# Designing a minibinder for PTS glucose transporter subunit IIA

The target is PTS glucose transporter subunit IIA from Holdemanella.

Target sequence: MFKFLKNKENNHEVVAIVSGKMCNISQVEDPMFSSKMMGDGLAIISDKDEVVVCSPCSGDLKVLFPTGHAFGVKMKNGVEILVHIGVDTVESNGDGFQVLNVKQGDYIRAGQPVIKVNLKQLREKYDMPIMMIFTNTNGFDISLPQDRVVEKNEVLIDLNA

Starting binder: DLRAEMRRLVDEIKDEAGEDVEELRNEVMRIVRRLLDQAEKILEDDDDDDDDDDDDDEEFVLKVLYIDMPELVRTFRKKLAKKRRERRRR

A model of the two together, with the target as the first chain:
Amino acid sequence: MFKFLKNKENNHEVVAIVSGKMCNISQVEDPMFSSKMMGDGLAIISDKDEVVVCSPCSGDLKVLFPTGHAFGVKMKNGVEILVHIGVDTVESNGDGFQVLNVKQGDYIRAGQPVIKVNLKQLREKYDMPIMMIFTNTNGFDISLPQDRVVEKNEVLIDLNA
Amino acid sequence: DLRAEMRRLVDEIKDEAGEDVEELRNEVMRIVRRLLDQAEKILEDDDDDDDDDDDDDEEFVLKVLYIDMPELVRTFRKKLAKKRRERRRR
Repeated sequence: MFKFLKNKENNHEVVAIVSGKMCNISQVEDPMFSSKMMGDGLAIISDKDEVVVCSPCSGDLKVLFPTGHAFGVKMKNGVEILVHIGVDTVESNGDGFQVLNVKQGDYIRAGQPVIKVNLKQLREKYDMPIMMIFTNTNGFDISLPQDRVVEKNEVLIDLNA
Repeated sequence: DLRAEMRRLVDEIKDEAGEDVEELRNEVMRIVRRLLDQAEKILEDDDDDDDDDDDDDEEFVLKVLYIDMPELVRTFRKKLAKKRRERRRR
């Protein structure tokens, strides 16, 4: 109940961007991601035909490529999270992705819709883990949760805890 | 350093010769140009008011390009090799 009354800045929570089976990014079958070269992170596998990928956090949408396969959000506390949808999906040149009502440079909120994804189409050509990568932890000690099933917008990490 | 790698990858795609690959090269370069144009736009917007934030935003943009550009080069090489094998089967 009281959570409905709060219209506060969310500068410290990181949420699941889609519902599905979550695992550590080290399990992705592509060394660009599994080596954590770009940062530690999570991958979520959805069994749905179509999903809406949401923002993992509240912050500035610093990177939004028109192809719709990746976007990046910078939190007020300096943490940067890259969302990368699928492996090699830049190759689709936007086919199977729809950028929703957001623009690069917008302030967006945790759980806000960003990309509509046709997973049925894309799985024909691509492995489709939906990834959250901490490209800059800005000095925070980020403990990633254990593998489990998650719901979209579920709080995964509280950077102030 | 990362910029130099991105330039090398772009040059590899552009320098591939042959009419048999022209359509494939052009397709891949359209994607590359869209990504680079967006990257320039991101960096230009951040330069307007404050020079202290440019390094962080540039690095963020470059990390995305560092993922995607090698993937595009690998795809280009795979499709090129397949096309050349199909020509030899005569």

Every structure and binding outcome here is a computed prediction, untested by experiment.

## Helix 2 and the target's F65 loop

Is the binder's Q38→R variant predicted to be tighter or looser than the reference, the best design so far and for now the starting one?

Looser. Q38, in helix 2, rests against target F65 and P66 and hydrogen-bonds to Q104 and the L64 backbone. With arginine, the binder has no reliable modelled placement. The long, charged side chain may be hard to accommodate against this loop.

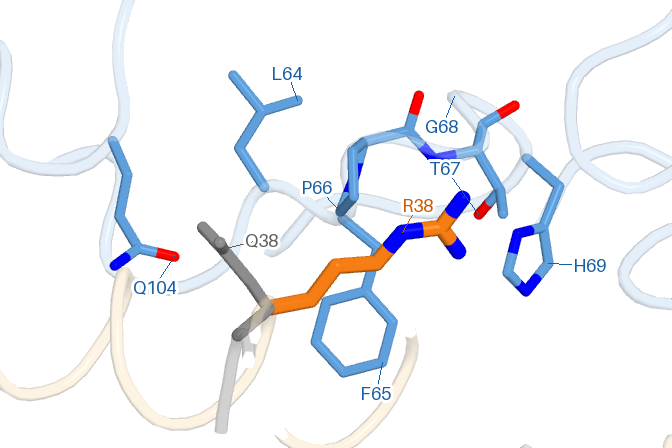
Q38→R laid onto the earlier design's pose near target F65, P66 and Q104, with the old side chain gray, the new one orange and target residues blue. Throughout, dashed lines are the polar contacts of just the one model drawn; the text counts only contacts that most of the models share.

Is the binder expected to hold the target more strongly with L35→M?

No, it appears to bind more weakly. L35, a turn earlier in helix 2, packs against target F65 and V90. Methionine is also hydrophobic, yet the docking becomes uncertain, which suggests that leucine's branched shape matters.

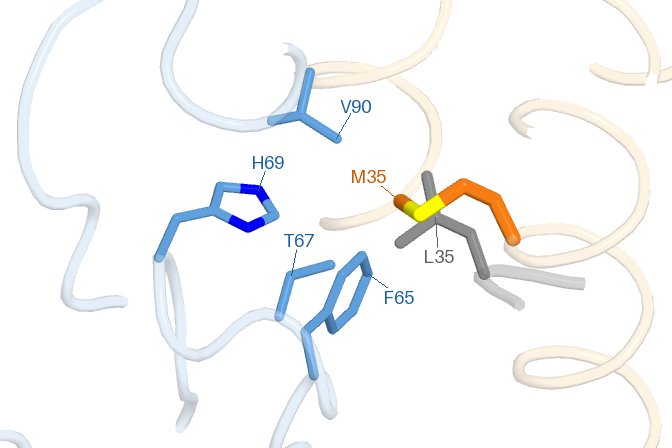
L35→M beside target F65 and V90.

## Helix 3 and the target's strands and histidines

After L35→E, Y66→F and D68→A, how well is the binder predicted to bind?

Probably less well than before, and the complex is poorly defined. Glutamate brings a charge to the hydrophobic site of binder L35. In helix 3, Y66 loses its hydroxyl beside target M38, and alanine cannot make D68's hydrogen bonds to target H69 and H84. Any of these could be responsible.

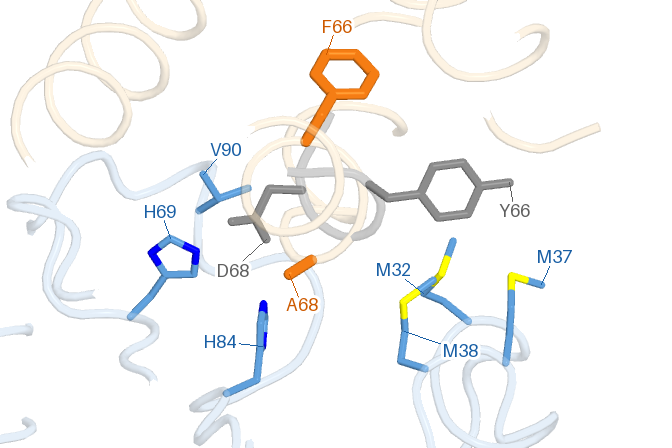
D68→A and Y66→F laid onto the earlier design's pose near target M38, H69 and H84.

Do D56→Q, F60→Y and V64→N in helix 3 make a tighter or a looser binder in the model?

Looser, with no dependable arrangement on the target. In the reference, binder D56 forms a salt bridge with target K74, F60 lies on the strand residues K62, G72, V73 and E80, and V64 meets V63, F65 and L82. The step removes a charge and adds polar groups at two packing positions, where burying them may be costly.

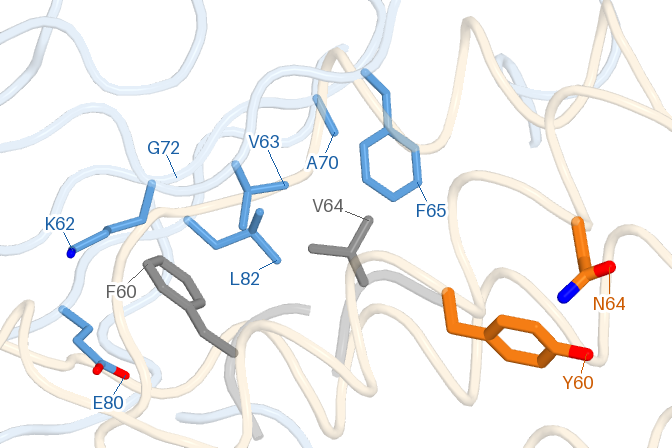
F60→Y and V64→N laid onto the earlier design's pose near target K62, V63, F65 and L82.

Is the variant with D57→S, Y66→R and K79→P in helix 3 predicted to bind more strongly?

No, it looks weaker, and its position on the target is unresolved. Serine gives up binder D57's salt bridges to target K62 and K74, and arginine replaces the ring lying on target M38. Proline cannot keep binder K79's salt bridge to target E91 and may also distort the helix. These effects cannot be separated.

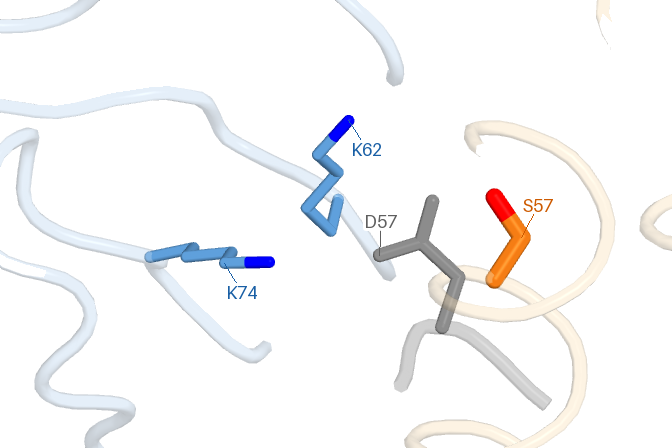
D57→S beside target K62 and K74.

How well is the binder expected to bind after K63→M?

Probably less well. K63, in helix 3, packs on target M38 and hydrogen-bonds to the backbone of T135. Methionine offers a similar nonpolar stem without the amino group, and the model finds no convincing complex. That polar tip may help anchor the helix.

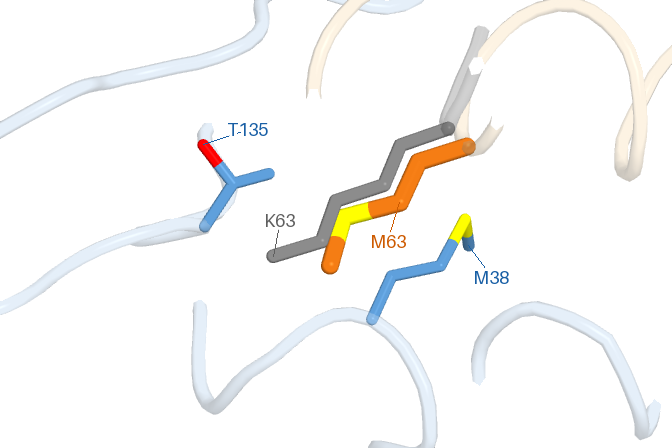
K63→M beside target M38 and T135.

## Both helices around the target's F65 and V90

Relative to the reference, is the L35→N variant computed to be tighter or looser?

Looser, again without a settled binding mode. Asparagine is close to leucine in size but polar, so it is probably a poor partner for target F65 and V90.

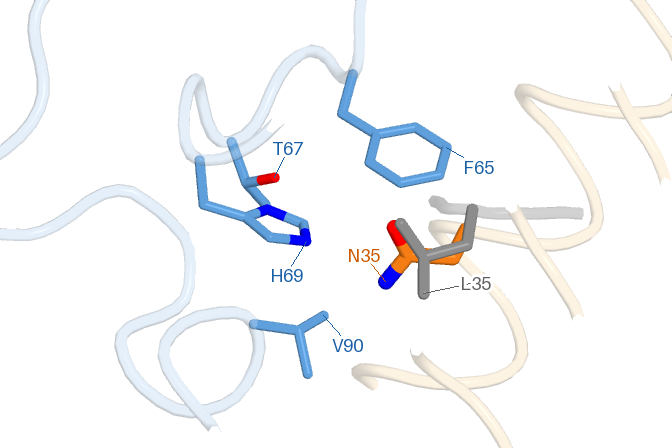
L35→N beside target F65 and V90.

Do L35→H, F60→S and D68→L strengthen the binder's predicted hold?

No, it appears weaker, and the placement is uncertain. Histidine puts a polar ring by target F65 and V90, serine removes the large ring covering the target's strands, and leucine cannot hydrogen-bond to target H69 or H84. Each is a plausible cost, but none is tested alone.

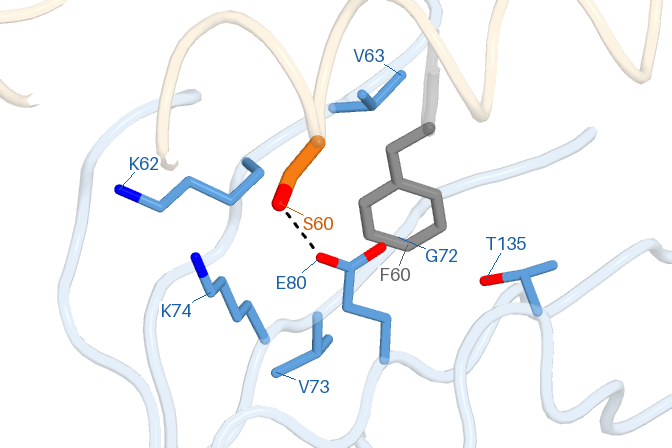
F60→S beside target K62, G72, V73 and E80.

After Q38→L, how well does the binder do in the model?

Probably less well than before. Leucine might suit target F65 and P66, but it cannot make glutamine's side-chain hydrogen bonds, and no trustworthy complex emerges. Either shape or polarity could be the cause.

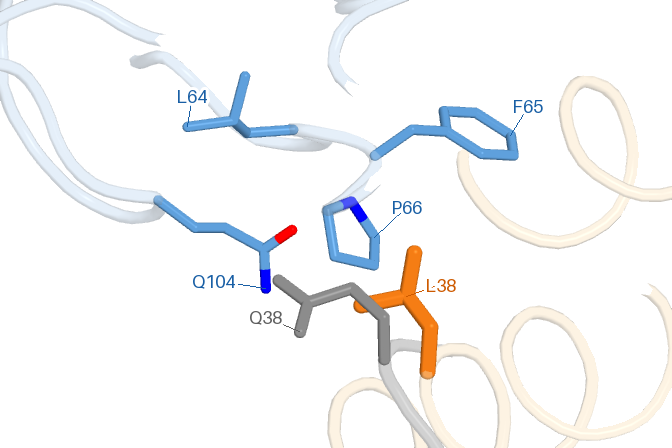
Q38→L beside target L64, F65, P66 and Q104.

Is the variant with Y66→F, I67→V and L72→A predicted to be tighter or looser?

Looser, with its docking left in doubt. In helix 3 of the reference, Y66 touches target M38, I67 packs against F33, M38 and L82, and L72 covers V90. Every replacement trims a side chain, so together they may leave the nonpolar surface underfilled.

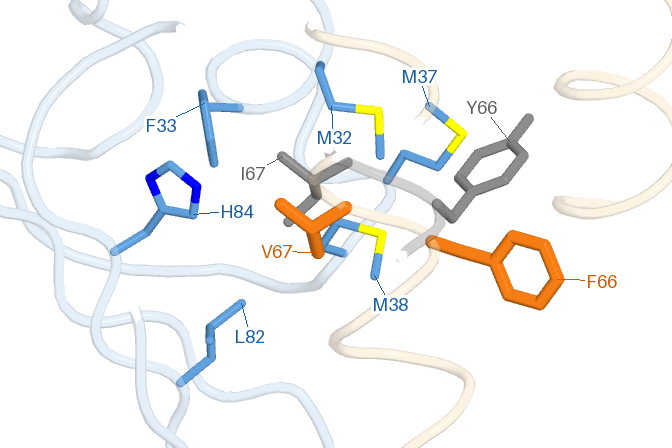
I67→V and Y66→F beside target F33, M38 and L82.

Is the binder predicted to bind more strongly with Q38→D, V64→A and D68→S?

Yes, far more strongly, and this variant becomes the reference. Binder D38 keeps only the contact with target P66, so glutamine's hydrogen bonds are dispensable in this combination. Binder A64 still packs on target F65 and L82 but no longer on V63. Binder S68 keeps the hydrogen bond to target H69 and the contact with V90, while losing the bond to H84.

The contacts alone do not explain the gain, and no one replacement can be credited. All three side chains are smaller, which may let the helices seat better. Serine also removes a negative charge from a partly covered site.

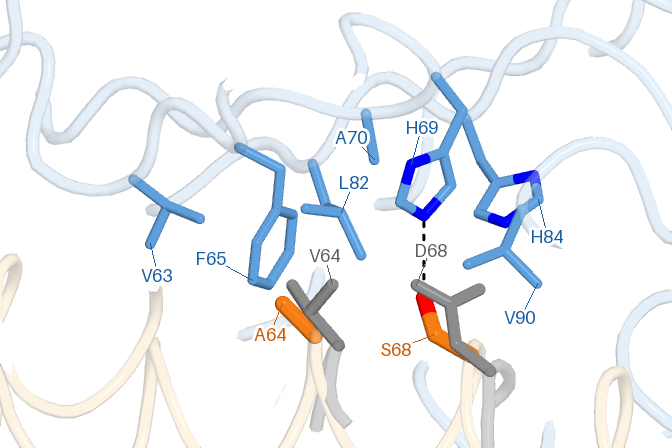
D68→S and V64→A beside target F65, H69, L82 and H84.

After S68→E, how well is this binder expected to bind?

Probably less well. Glutamate hydrogen-bonds to both target H69 and H84 and packs on H69 and V90, much as the original aspartate does. However, binder E71 loses its own bond to target H84 and comes near the like-charged D30, while binder Y66 loses contact with target M37. A larger acid here seems to disturb its neighbours by more than its extra bonding is worth.

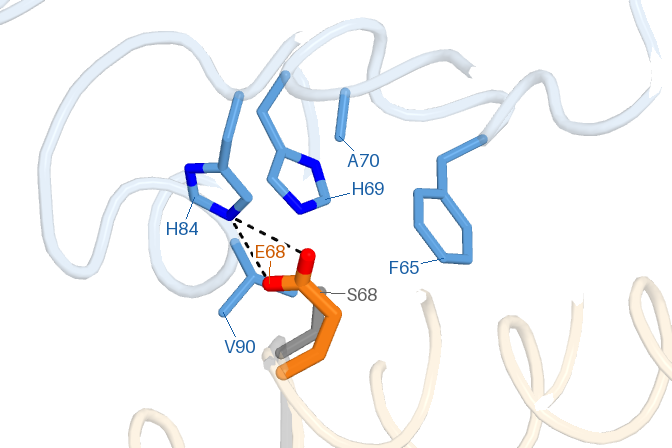
S68→E beside target H69, H84 and V90.

## The rim of the interface

Do I31→L, I42→M and D55→E give a tighter or a looser predicted binder?

Tighter, and all three are carried forward. In helix 2, L31 touches target N93 just as isoleucine does. Binder M42 keeps the contacts with target F65 and Q104, reaches V63 and L64, and adds a backbone hydrogen bond to Q104. Position 55, in helix 3, makes no lasting contact with either side chain.

Elsewhere, binder F60, A64 and E71 gain packing on target K74, V63 and V90 respectively, while binder I67 leaves target M32 and E71 leaves F33. Methionine's reach is a plausible source of the gain, though it is not isolated.

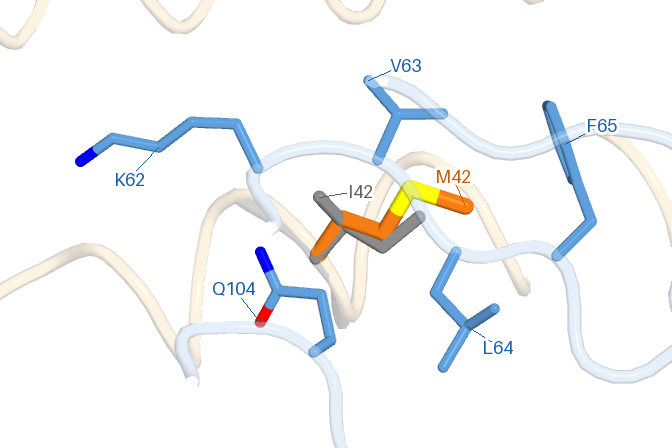
I42→M beside target V63, L64, F65 and Q104.

Is the P70→K variant predicted to bind more strongly?

Yes, it appears to, and it becomes the reference. Both residues pack on target M32, while binder I67 loses contact with target H84 and binder E71 with V90. The contacts therefore offer no explanation. Proline within helix 3 cannot donate a backbone hydrogen bond, so lysine may help by steadying the helix.

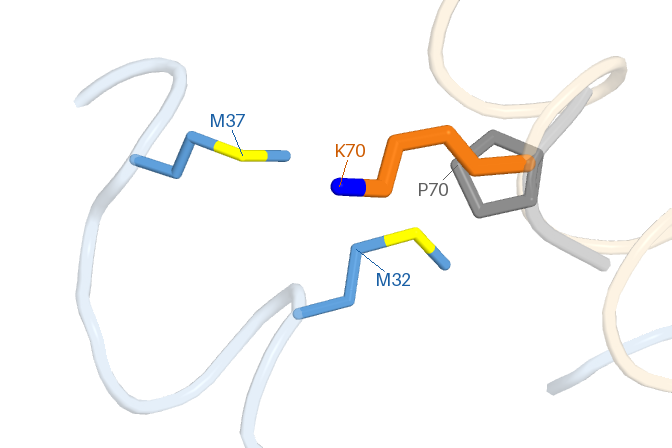
P70→K beside target M32 and M37.

How well is the binder expected to bind after D46→I?

Probably better than before, so the replacement is kept. In helix 2, D46 only grazes target K62, and isoleucine brushes both K62 and Q104. Binder L31 gains packing on target E91, while binder R34 stops packing on N93. These small shifts leave the reason unclear, though isoleucine may help by favouring a helix more than aspartate does.

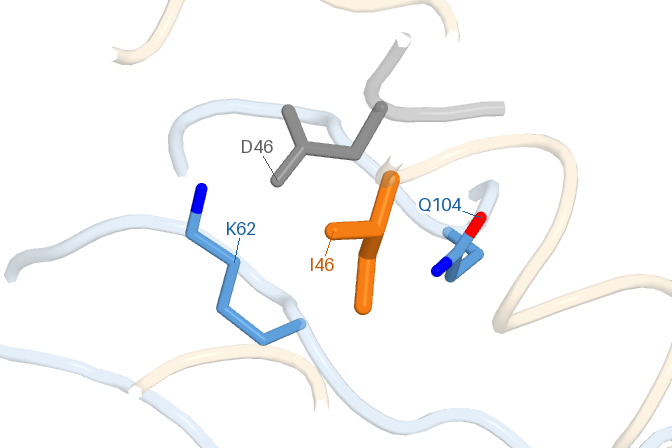
D46→I beside target K62 and Q104.

With V32→I, D45→N and R74→K, is the binder modelled as tighter or looser?

Neither. Predicted affinity is about that of the reference, which stays in place. In helix 2, position 32 remains without a lasting contact, and N45 turns a glancing touch on target Q104 into a hydrogen bond. In helix 3, K74 keeps arginine's salt bridges to target D30 and D88, suggesting that either positive side chain serves.

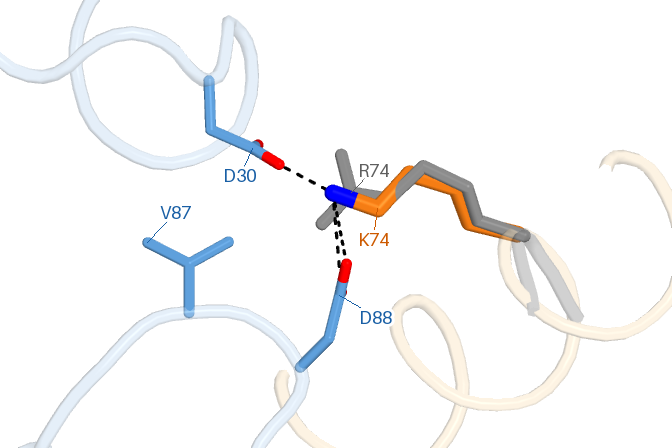
R74→K beside target D30 and D88.

Does L65→A strengthen the binder's predicted grip?

No, it appears comparable, and the reference is unchanged. Both side chains at this helix 3 position only skim target F65, so leucine's bulk probably adds little. Binder L35 also loses contact with target V90 and binder E27 approaches the like-charged target E91, with no evident net cost.

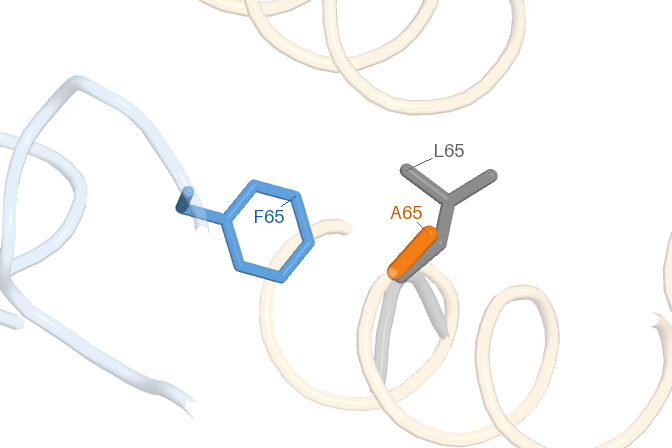
L65→A beside target F65.

## The interface as a whole

The best design carries I31→L, Q38→D, I42→M, D46→I, D55→E, V64→A, D68→S and P70→K. It is predicted to bind far better than the starting design, with a confidently modelled interface.

Final binder: DLRAEMRRLVDEIKDEAGEDVEELRNEVMRLVRRLLDDAEKMLEDIDDDDDDDDEDDEEFVLKALYISMKELVRTFRKKLAKKRRERRRR

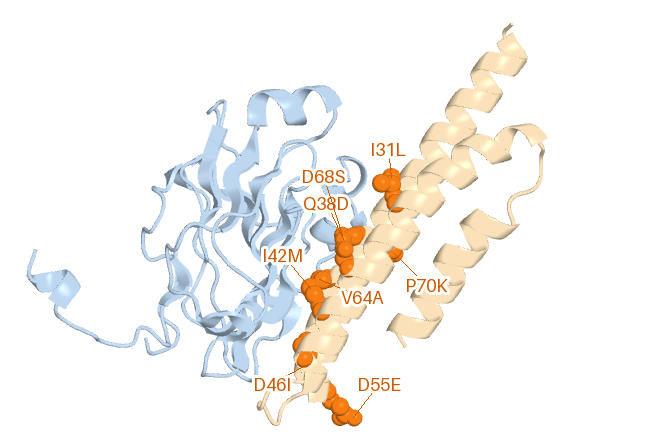
The final complex, with the target pale blue, the binder pale orange and side chains that differ from the start as orange spheres.

The predictions favour a hydrophobic centre built from both helices. Binder L35 meets target F65 and V90, F60 covers the strands, I67 meets F33 and M38, and L72 covers V90. Methionine at binder position 42 extends this surface toward target V63 and Q104. The case for leucine at 35 is the most direct, since methionine and asparagine each fare worse as single replacements.

Compact side chains are favoured at binder positions 38, 64 and 68, as the combination of aspartate, alanine and serine, with serine hydrogen-bonding to target H69. Lysine suits position 63, where it reaches the target's T135 backbone.

Around the edge, the favoured design matches charges. Binder D49, D51, D53 and D57 pair with target K62 or K74, while binder R74, K78 and K79 pair with the acidic patch of target D30, D88 and E91. Position 65 appears tolerant of a smaller side chain.

The predictions argue against arginine or leucine at binder position 38, methionine at 63, glutamate at 68 and proline at 70. They also prefer isoleucine to aspartate at 46 and, from combined replacements only, caution against polar groups at 60 and 64.